Interviewer: The target is a group 1 truncated hemoglobin from Steroidobacteraceae: MNIRKLSRTLLAATLLFAGAVAHAEESLYAQIGGEPKLRASVDKLVEIMLVDERINFTFAETDLAKFKGLLYDQICELTGGPCKYTGRDMIESHKKLNTTNEQFNALAEDLYKAFDEVGVPYRLQNRVMALLAPMQPQVVDKVPLPK

The starting minibinder is: MSKPQLFIVPRDKPPPDEDDEDYLEVTTDDGVVIEVANKKGKAVRVFLSKERLASNMTIEEKRELAREALKEYEKRQ

This is the structural model for those sequences.
Amino acid sequence: MNIRKLSRTLLAATLLFAGAVAHAEESLYAQIGGEPKLRASVDKLVEIMLVDERINFTFAETDLAKFKGLLYDQICELTGGPCKYTGRDMIESHKKLNTTNEQFNALAEDLYKAFDEVGVPYRLQNRVMALLAPMQPQVVDKVPLPK
Amino acid sequence: MSKPQLFIVPRDKPPPDEDDEDYLEVTTDDGVVIEVANKKGKAVRVFLSKERLASNMTIEEKRELAREALKEYEKRQ
Repeated sequence: MNIRKLSRTLLAATLLFAGAVAHAEESLYAQIGGEPKLRASVDKLVEIMLVDERINFTFAETDLAKFKGLLYDQICELTGGPCKYTGRDMIESHKKLNTTNEQFNALAEDLYKAFDEVGVPYRLQNRVMALLAPMQPQVVDKVPLPK
Repeated sequence: MSKPQLFIVPRDKPPPDEDDEDYLEVTTDDGVVIEVANKKGKAVRVFLSKERLASNMTIEEKRELAREALKEYEKRQ
């Protein structure tokens, strides 16, 4: 094997490395449609939850514009987007809320409906929810997540 | 170990195209979202935290665990 074949092998390895970088750029955030789709999803969620009698009374004192911004940042960061969640500890932010498991599930159901109405593909909705579901103990039971 | 928390979300929309089974199980580092049918035939999404999952569980084993979790949840309603 001559040195020229070895050089071509190194170039092929470089191309494979560049291909790996390209795969890293397809975040779940990008797959769901990035900022426009995620903002539309959060806006739709708020519309749905405000008419959902199971949970709408829990938001009576909520600054909805702030809630939308924090939820957007949270999902954006969890899904590999460019955002940083700047809200404090989930336990601290839910201290005044007596959120039940049923109310958490109702909010999650409304988020699925929002994703459906905005056109987020069904399996991607489940991927987002698999990232959010571990927060349930912090919201309902006020128990820190395991390391 | 404390019991993992369950995230059980009913679904009113029919399932996607029956040739696409990727929606049946979605795994992350923290656990799995998996769809099972309840006794009324409705699709229900169940989250099983990773602490409930043994290594090398088959999809059928995960579905059975999810059905048992759903049954326990329904008893507490």

Every structure and change in binding here is computed rather than measured.

What verdict would you give the first trial, Y23E+E35R on the binder?

Designer: Unfavourable; predicted binding goes down. Binder Tyr23 has no steady contact, but Glu35 hydrogen-bonds to target Tyr122 and rests against it. The variant cannot be placed reliably, so contacts can't say which edit hurts. The starting design remains the parent, the best so far.

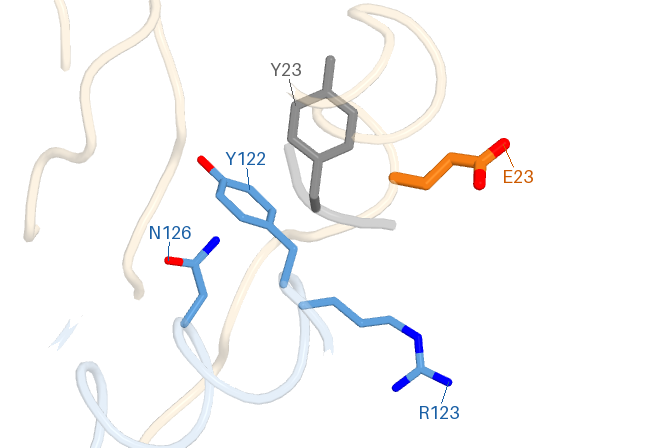
Y23E laid onto the parent's pose near target Tyr122, Arg123 and Asn126, with the old side chain gray, the new one orange and target residues blue. In every panel, a dashed line is a polar contact in that particular model; a bond that most other predictions lack is treated as absent in the text.

Interviewer: Tell me whether E51V affects binding.

Designer: It doesn't appear to in the prediction. In this binder loop, glutamate only grazes target Pro146, whereas valine settles against it. Meanwhile, binder Phe7 loses contact with target Phe104. The edit isn't kept.

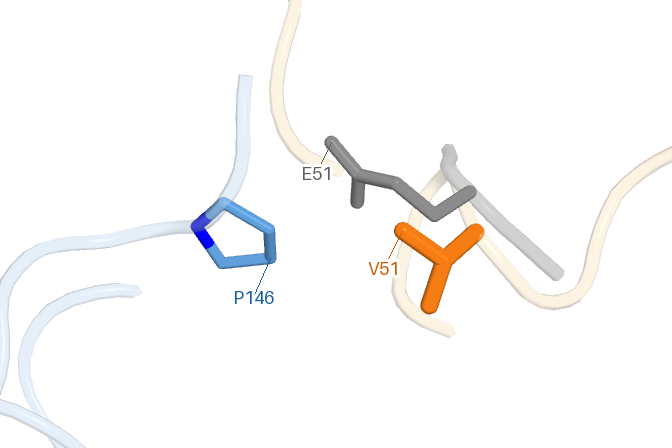
E51V beside target Pro146.

Interviewer: Gain, loss or no change from K13R+R45M?

Designer: A large predicted gain. Binder Lys13 hardly reaches target Asp116, while Arg13 lies against target Tyr122. On the binder's fourth strand, Arg45 touches target Tyr112 and Tyr122 and hydrogen-bonds to Asn126; methionine simply packs against Tyr112 and Asn126. An uncharged chain may suit that aromatic surface, though neither edit is isolated. Binder Gln5 and Leu6 also pick up contacts with target Asn101. This becomes the parent.

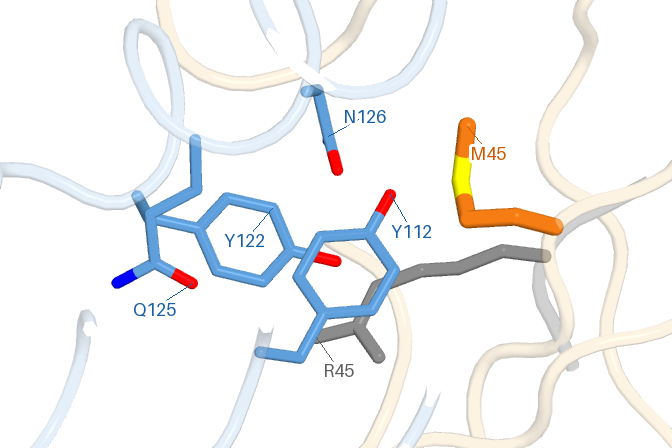
R45M among target Tyr112, Tyr122, Gln125 and Asn126.

Interviewer: Would L6V+M45H tighten or loosen the grip?

Designer: Loosen it greatly, as modelled. Binder Leu6 makes backbone hydrogen bonds to target Asn101, Asn105 and Gln136, while valine merely brushes Gln136. Binder His45 keeps methionine's contacts and adds a hydrogen bond to target Tyr112. I suspect valine, whose branching near the backbone could reshape the loop, but the edits come together.

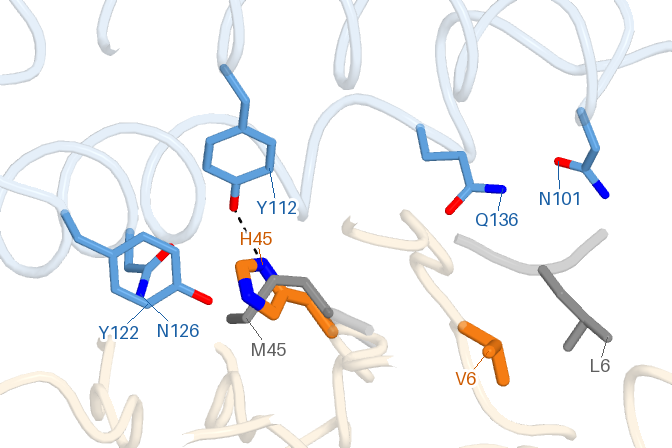
L6V+M45H with target Asn101, Tyr112, Tyr122, Asn126 and Gln136.

Interviewer: Is I8T+P10R likely to make the binder stickier?

Designer: No, it's predicted to be less sticky. On the binder's first strand, Thr8 retains the backbone bond to target Asn105. Binder Arg10 forms a salt bridge with target Glu109, which proline only skims, but also approaches target Arg54. Repulsion or the loss of proline's rigidity may outweigh the bridge, and threonine could contribute too.

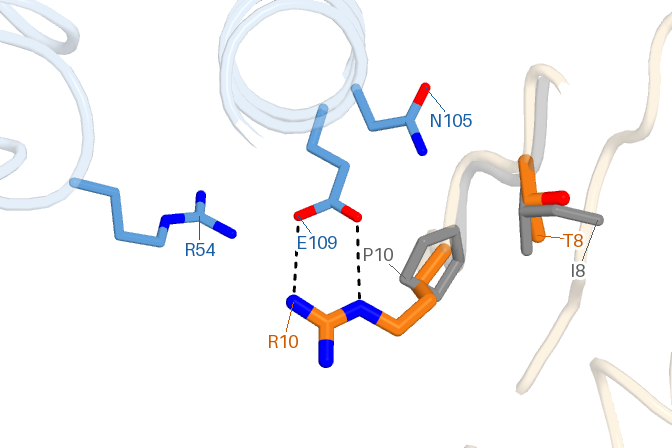
I8T+P10R near target Arg54, Asn105 and Glu109.

Interviewer: What's your verdict on D22E?

Designer: Neutral; predicted binding is flat. The longer loop residue trades packing against target Tyr122 for a salt bridge with Arg123, while binder Gln5 and Leu24 lose contacts. Salt bridges often yield little, because water already stabilises both charges. The parent stays.

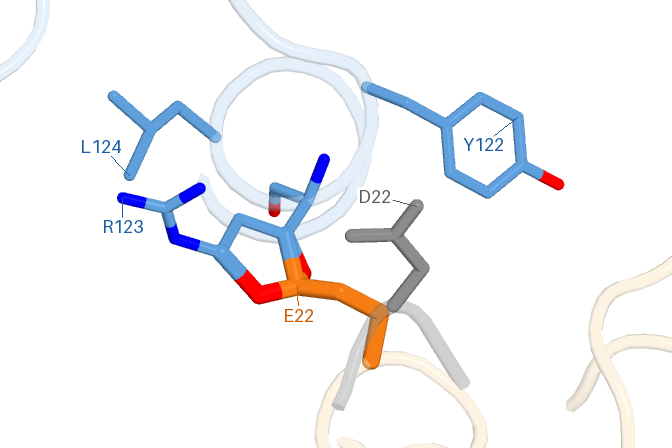
D22E beside target Tyr122, Arg123 and Leu124.

Interviewer: Does E21Q+F47Y affect binding?

Designer: It seems to: modelled binding weakens. Binder position 21 scarcely meets target Arg123 either way, and both rings at binder position 47 sit against target Ala133 and Pro134. A hydroxyl may be unwelcome on that nonpolar patch, but these unchanged contacts don't explain the loss.

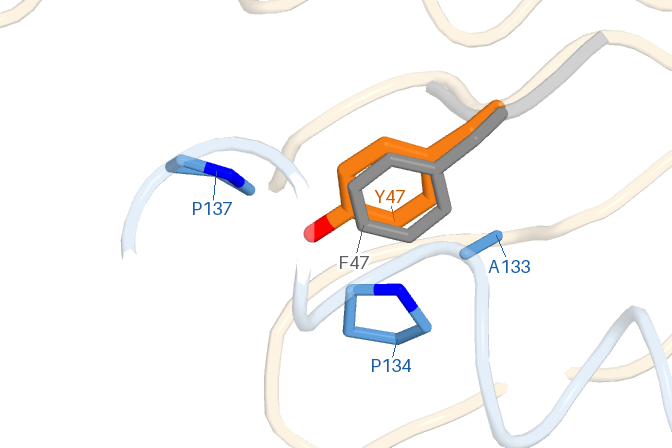
F47Y near target Ala133, Pro134 and Pro137.

Interviewer: Gain, loss or no change from L6N+L24R?

Designer: A large predicted loss. Binder Leu24, on the second strand, lies against target Arg123, Asn126 and Arg127; arginine there puts like charge beside Arg123. Binder Asn6 also lacks leucine's backbone bonds, and the whole pose shifts. Either edit could be responsible.

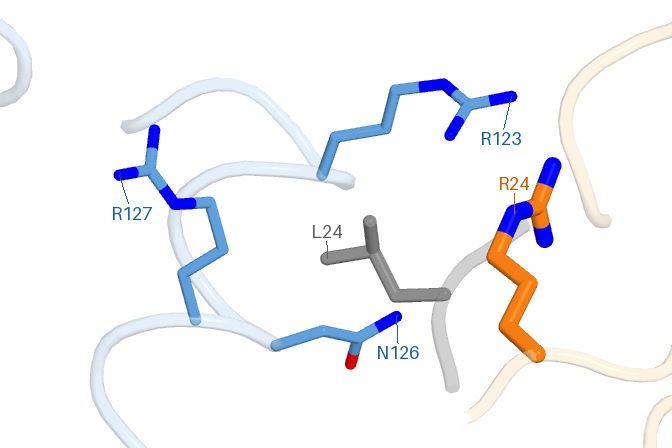
L24R with target Arg123, Asn126 and Arg127.

Interviewer: Would V33L tighten or loosen the grip?

Designer: Tighten it, by prediction. On the binder's third strand, valine touches only target Ala130, while leucine reaches Asn126 and Met129 as well. The longer nonpolar chain probably fills space along that target helix, despite some packing lost nearby. Leu33 joins Arg13 and Met45 in the parent.

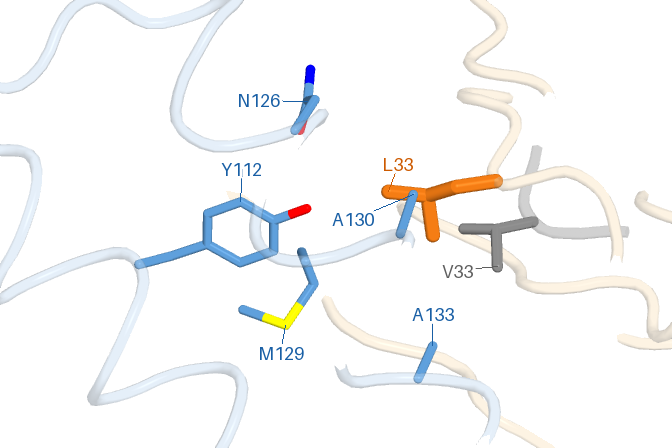
V33L facing target Asn126, Met129 and Ala130.

Interviewer: Is R11M likely to make the binder stickier?

Designer: No, the expectation is less sticky. Binder Arg11 extends from a loop to lie against target Tyr112 and Tyr122, form a salt bridge with Asp116 and hydrogen-bond to Gln125. Methionine keeps only the Tyr112 contact, suggesting this site needs arginine's charged tip as well as its length.

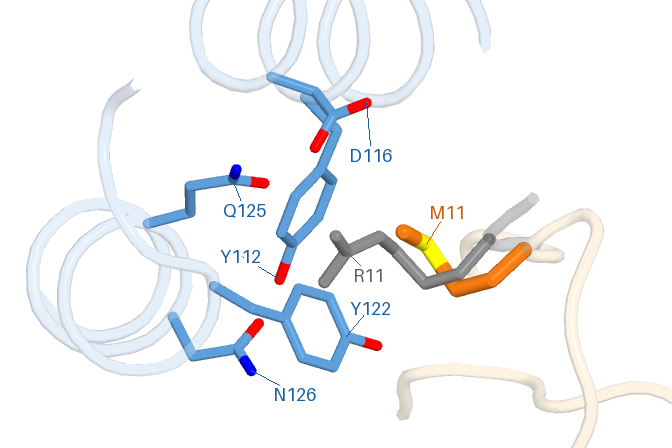
R11M among target Tyr112, Asp116, Tyr122 and Gln125.

Interviewer: What verdict would you give Q5N+M45H?

Designer: Neutral; computed binding holds level. Binder Asn5 still touches target Asn101 and Val140, exchanging contact with Gln136 for a hydrogen bond to Asp141. Binder His45 adds hydrogen bonds to target Tyr112 and Tyr122. Neither edit is kept, but histidine's apparent tolerance points further toward L6V in that earlier loss.

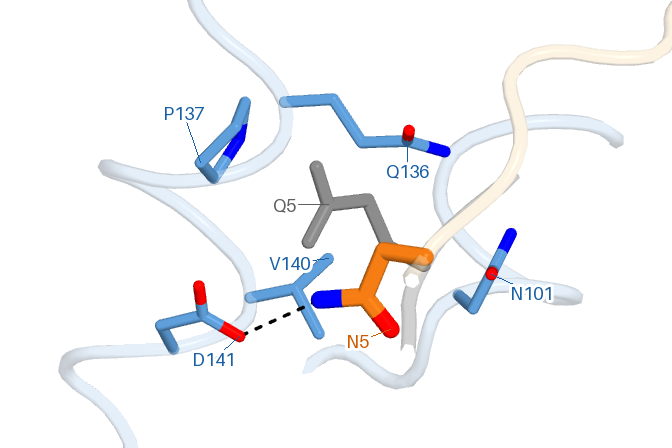
Q5N near target Asn101, Gln136, Val140 and Asp141.

Interviewer: Tell me whether S2A+F7H affects binding.

Designer: It seems to: predicted binding weakens sharply. Binder position 2 has no lasting contact either way. Binder Phe7, on the first strand, nestles among target Phe104, Ala108, Met129 and Ala133. Histidine hydrogen-bonds to the backbone of target Ala133 but loses Ala108 and Met129. Its ring is probably too polar for this hydrophobic pocket.

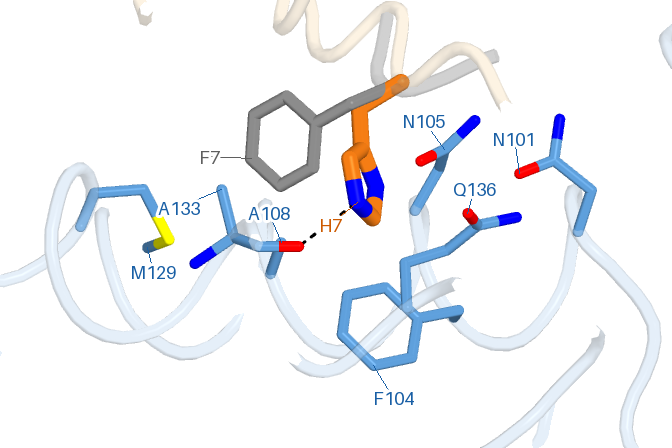
F7H among target Phe104, Ala108, Met129 and Ala133.

Interviewer: Gain, loss or no change from L6K+F7H?

Designer: A large loss in the prediction. Binder His7 again leaves target Ala108 and Met129, though it hydrogen-bonds to Ala133 and Gln136. Binder Lys6 gives up the backbone bonds to target Asn101 and Asn105. Both edits plausibly hurt, in unknown shares.

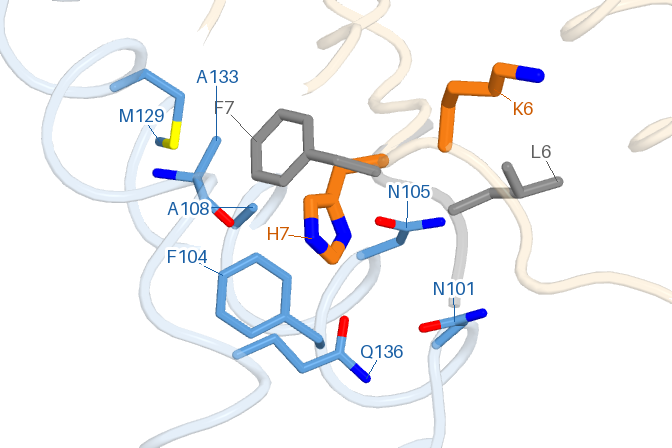
L6K+F7H with target Asn101, Phe104, Asn105, Ala133 and Gln136.

Interviewer: Would F7L+D30K tighten or loosen the grip?

Designer: Neither, as modelled. Binder Leu7 loses target Ala108 but keeps Phe104, Met129, Ala133 and the backbone bond to Gln136, so hydrophobic bulk may matter more than aromaticity. Binder position 30 rests against target Pro134 with either charge. The parent is unchanged.

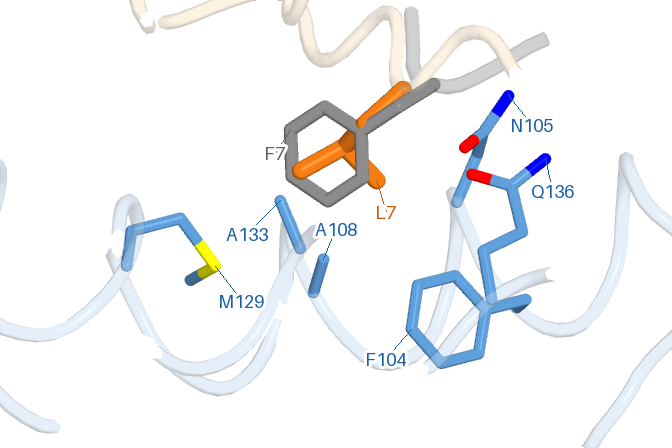
F7L among target Phe104, Asn105, Met129 and Ala133.

Interviewer: Is P10T likely to make the binder stickier?

Designer: No, it's predicted to be far less sticky. Threonine replaces proline's packing against target Glu109 with hydrogen bonds. However, binder Phe7 loses its backbone bond to target Gln136, and binder Val9 leaves target Ala108. I infer that proline holds this stretch in a shape that seats its neighbours, which would also fit the arginine variant.

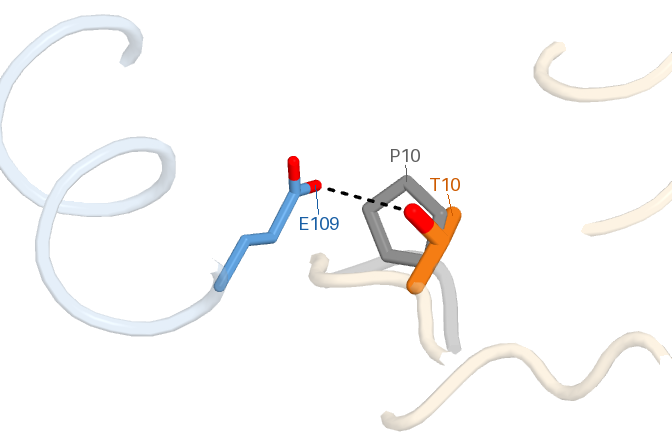
P10T beside target Glu109.

Interviewer: What's your verdict on D20V?

Designer: Neutral; expected binding is about the same. Neither side chain at this binder loop position steadily touches the target, which probably explains why removing the charge matters little. The edit isn't carried forward.

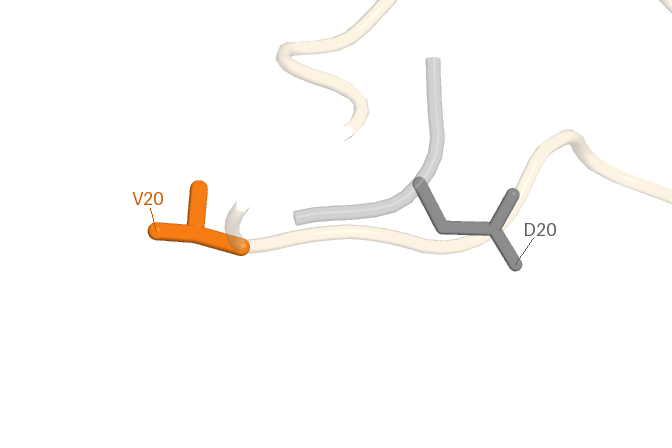
D20V with the old binder laid onto the new pose and no target residue close enough to draw.

Interviewer: Does F7M+R11Q affect binding?

Designer: It seems to: computed binding weakens. Binder Met7 retains phenylalanine's hydrophobic contacts but loses the backbone bond to target Gln136. Binder Gln11 touches target Tyr112 and Tyr122 without arginine's links to Asp116 and Gln125. That echoes R11M, though this trial can't separate the edits.

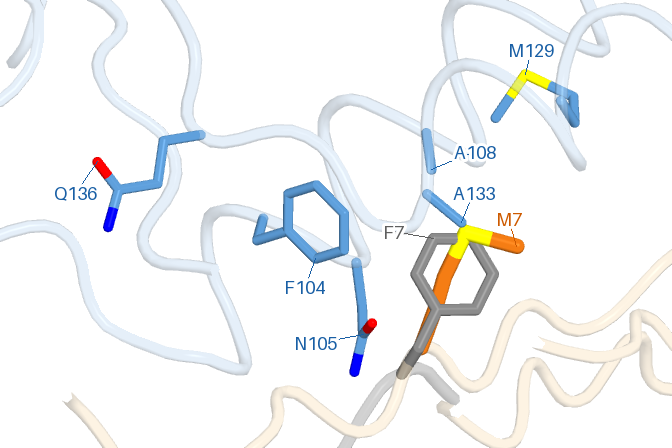
F7M among target Phe104, Ala108, Met129, Ala133 and Gln136.

Interviewer: Which design comes out best overall?

Designer: The one carrying K13R+V33L+R45M, predicted to bind far better than the start, with a confidently modelled interface: MSKPQLFIVPRDRPPPDEDDEDYLEVTTDDGVLIEVANKKGKAVMVFLSKERLASNMTIEEKRELAREALKEYEKRQ

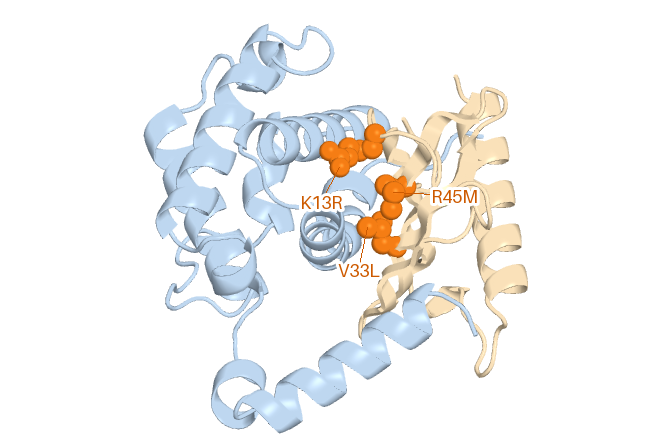
The final complex, with the target pale blue, the binder pale orange and side chains that differ from the start as orange spheres.

Interviewer: What does this target want from a binder?

Designer: The predictions favour nonpolar packing along its helices. That means phenylalanine, or perhaps leucine, at binder position 7 against target Phe104, Met129 and Ala133, leucine at binder position 33 reaching target Met129, and probably phenylalanine at binder position 47 over target Pro134.

Around target Tyr112 and Tyr122, they favour binder Arg11, which also pairs with target Asp116, and binder Arg13 and Met45, supported only as a pair. They also favour keeping binder Pro10 and probably Leu6, apparently to position the backbone for hydrogen bonds to target Asn101, Asn105 and Gln136.

They argue against removing the charge at binder position 11 and, less certainly because the edits are paired, against histidine at 7 or positive charge near target Arg54 and Arg123. An extra hydrogen bond or salt bridge is no assurance of better predicted binding, especially when packing or backbone contacts are lost with it.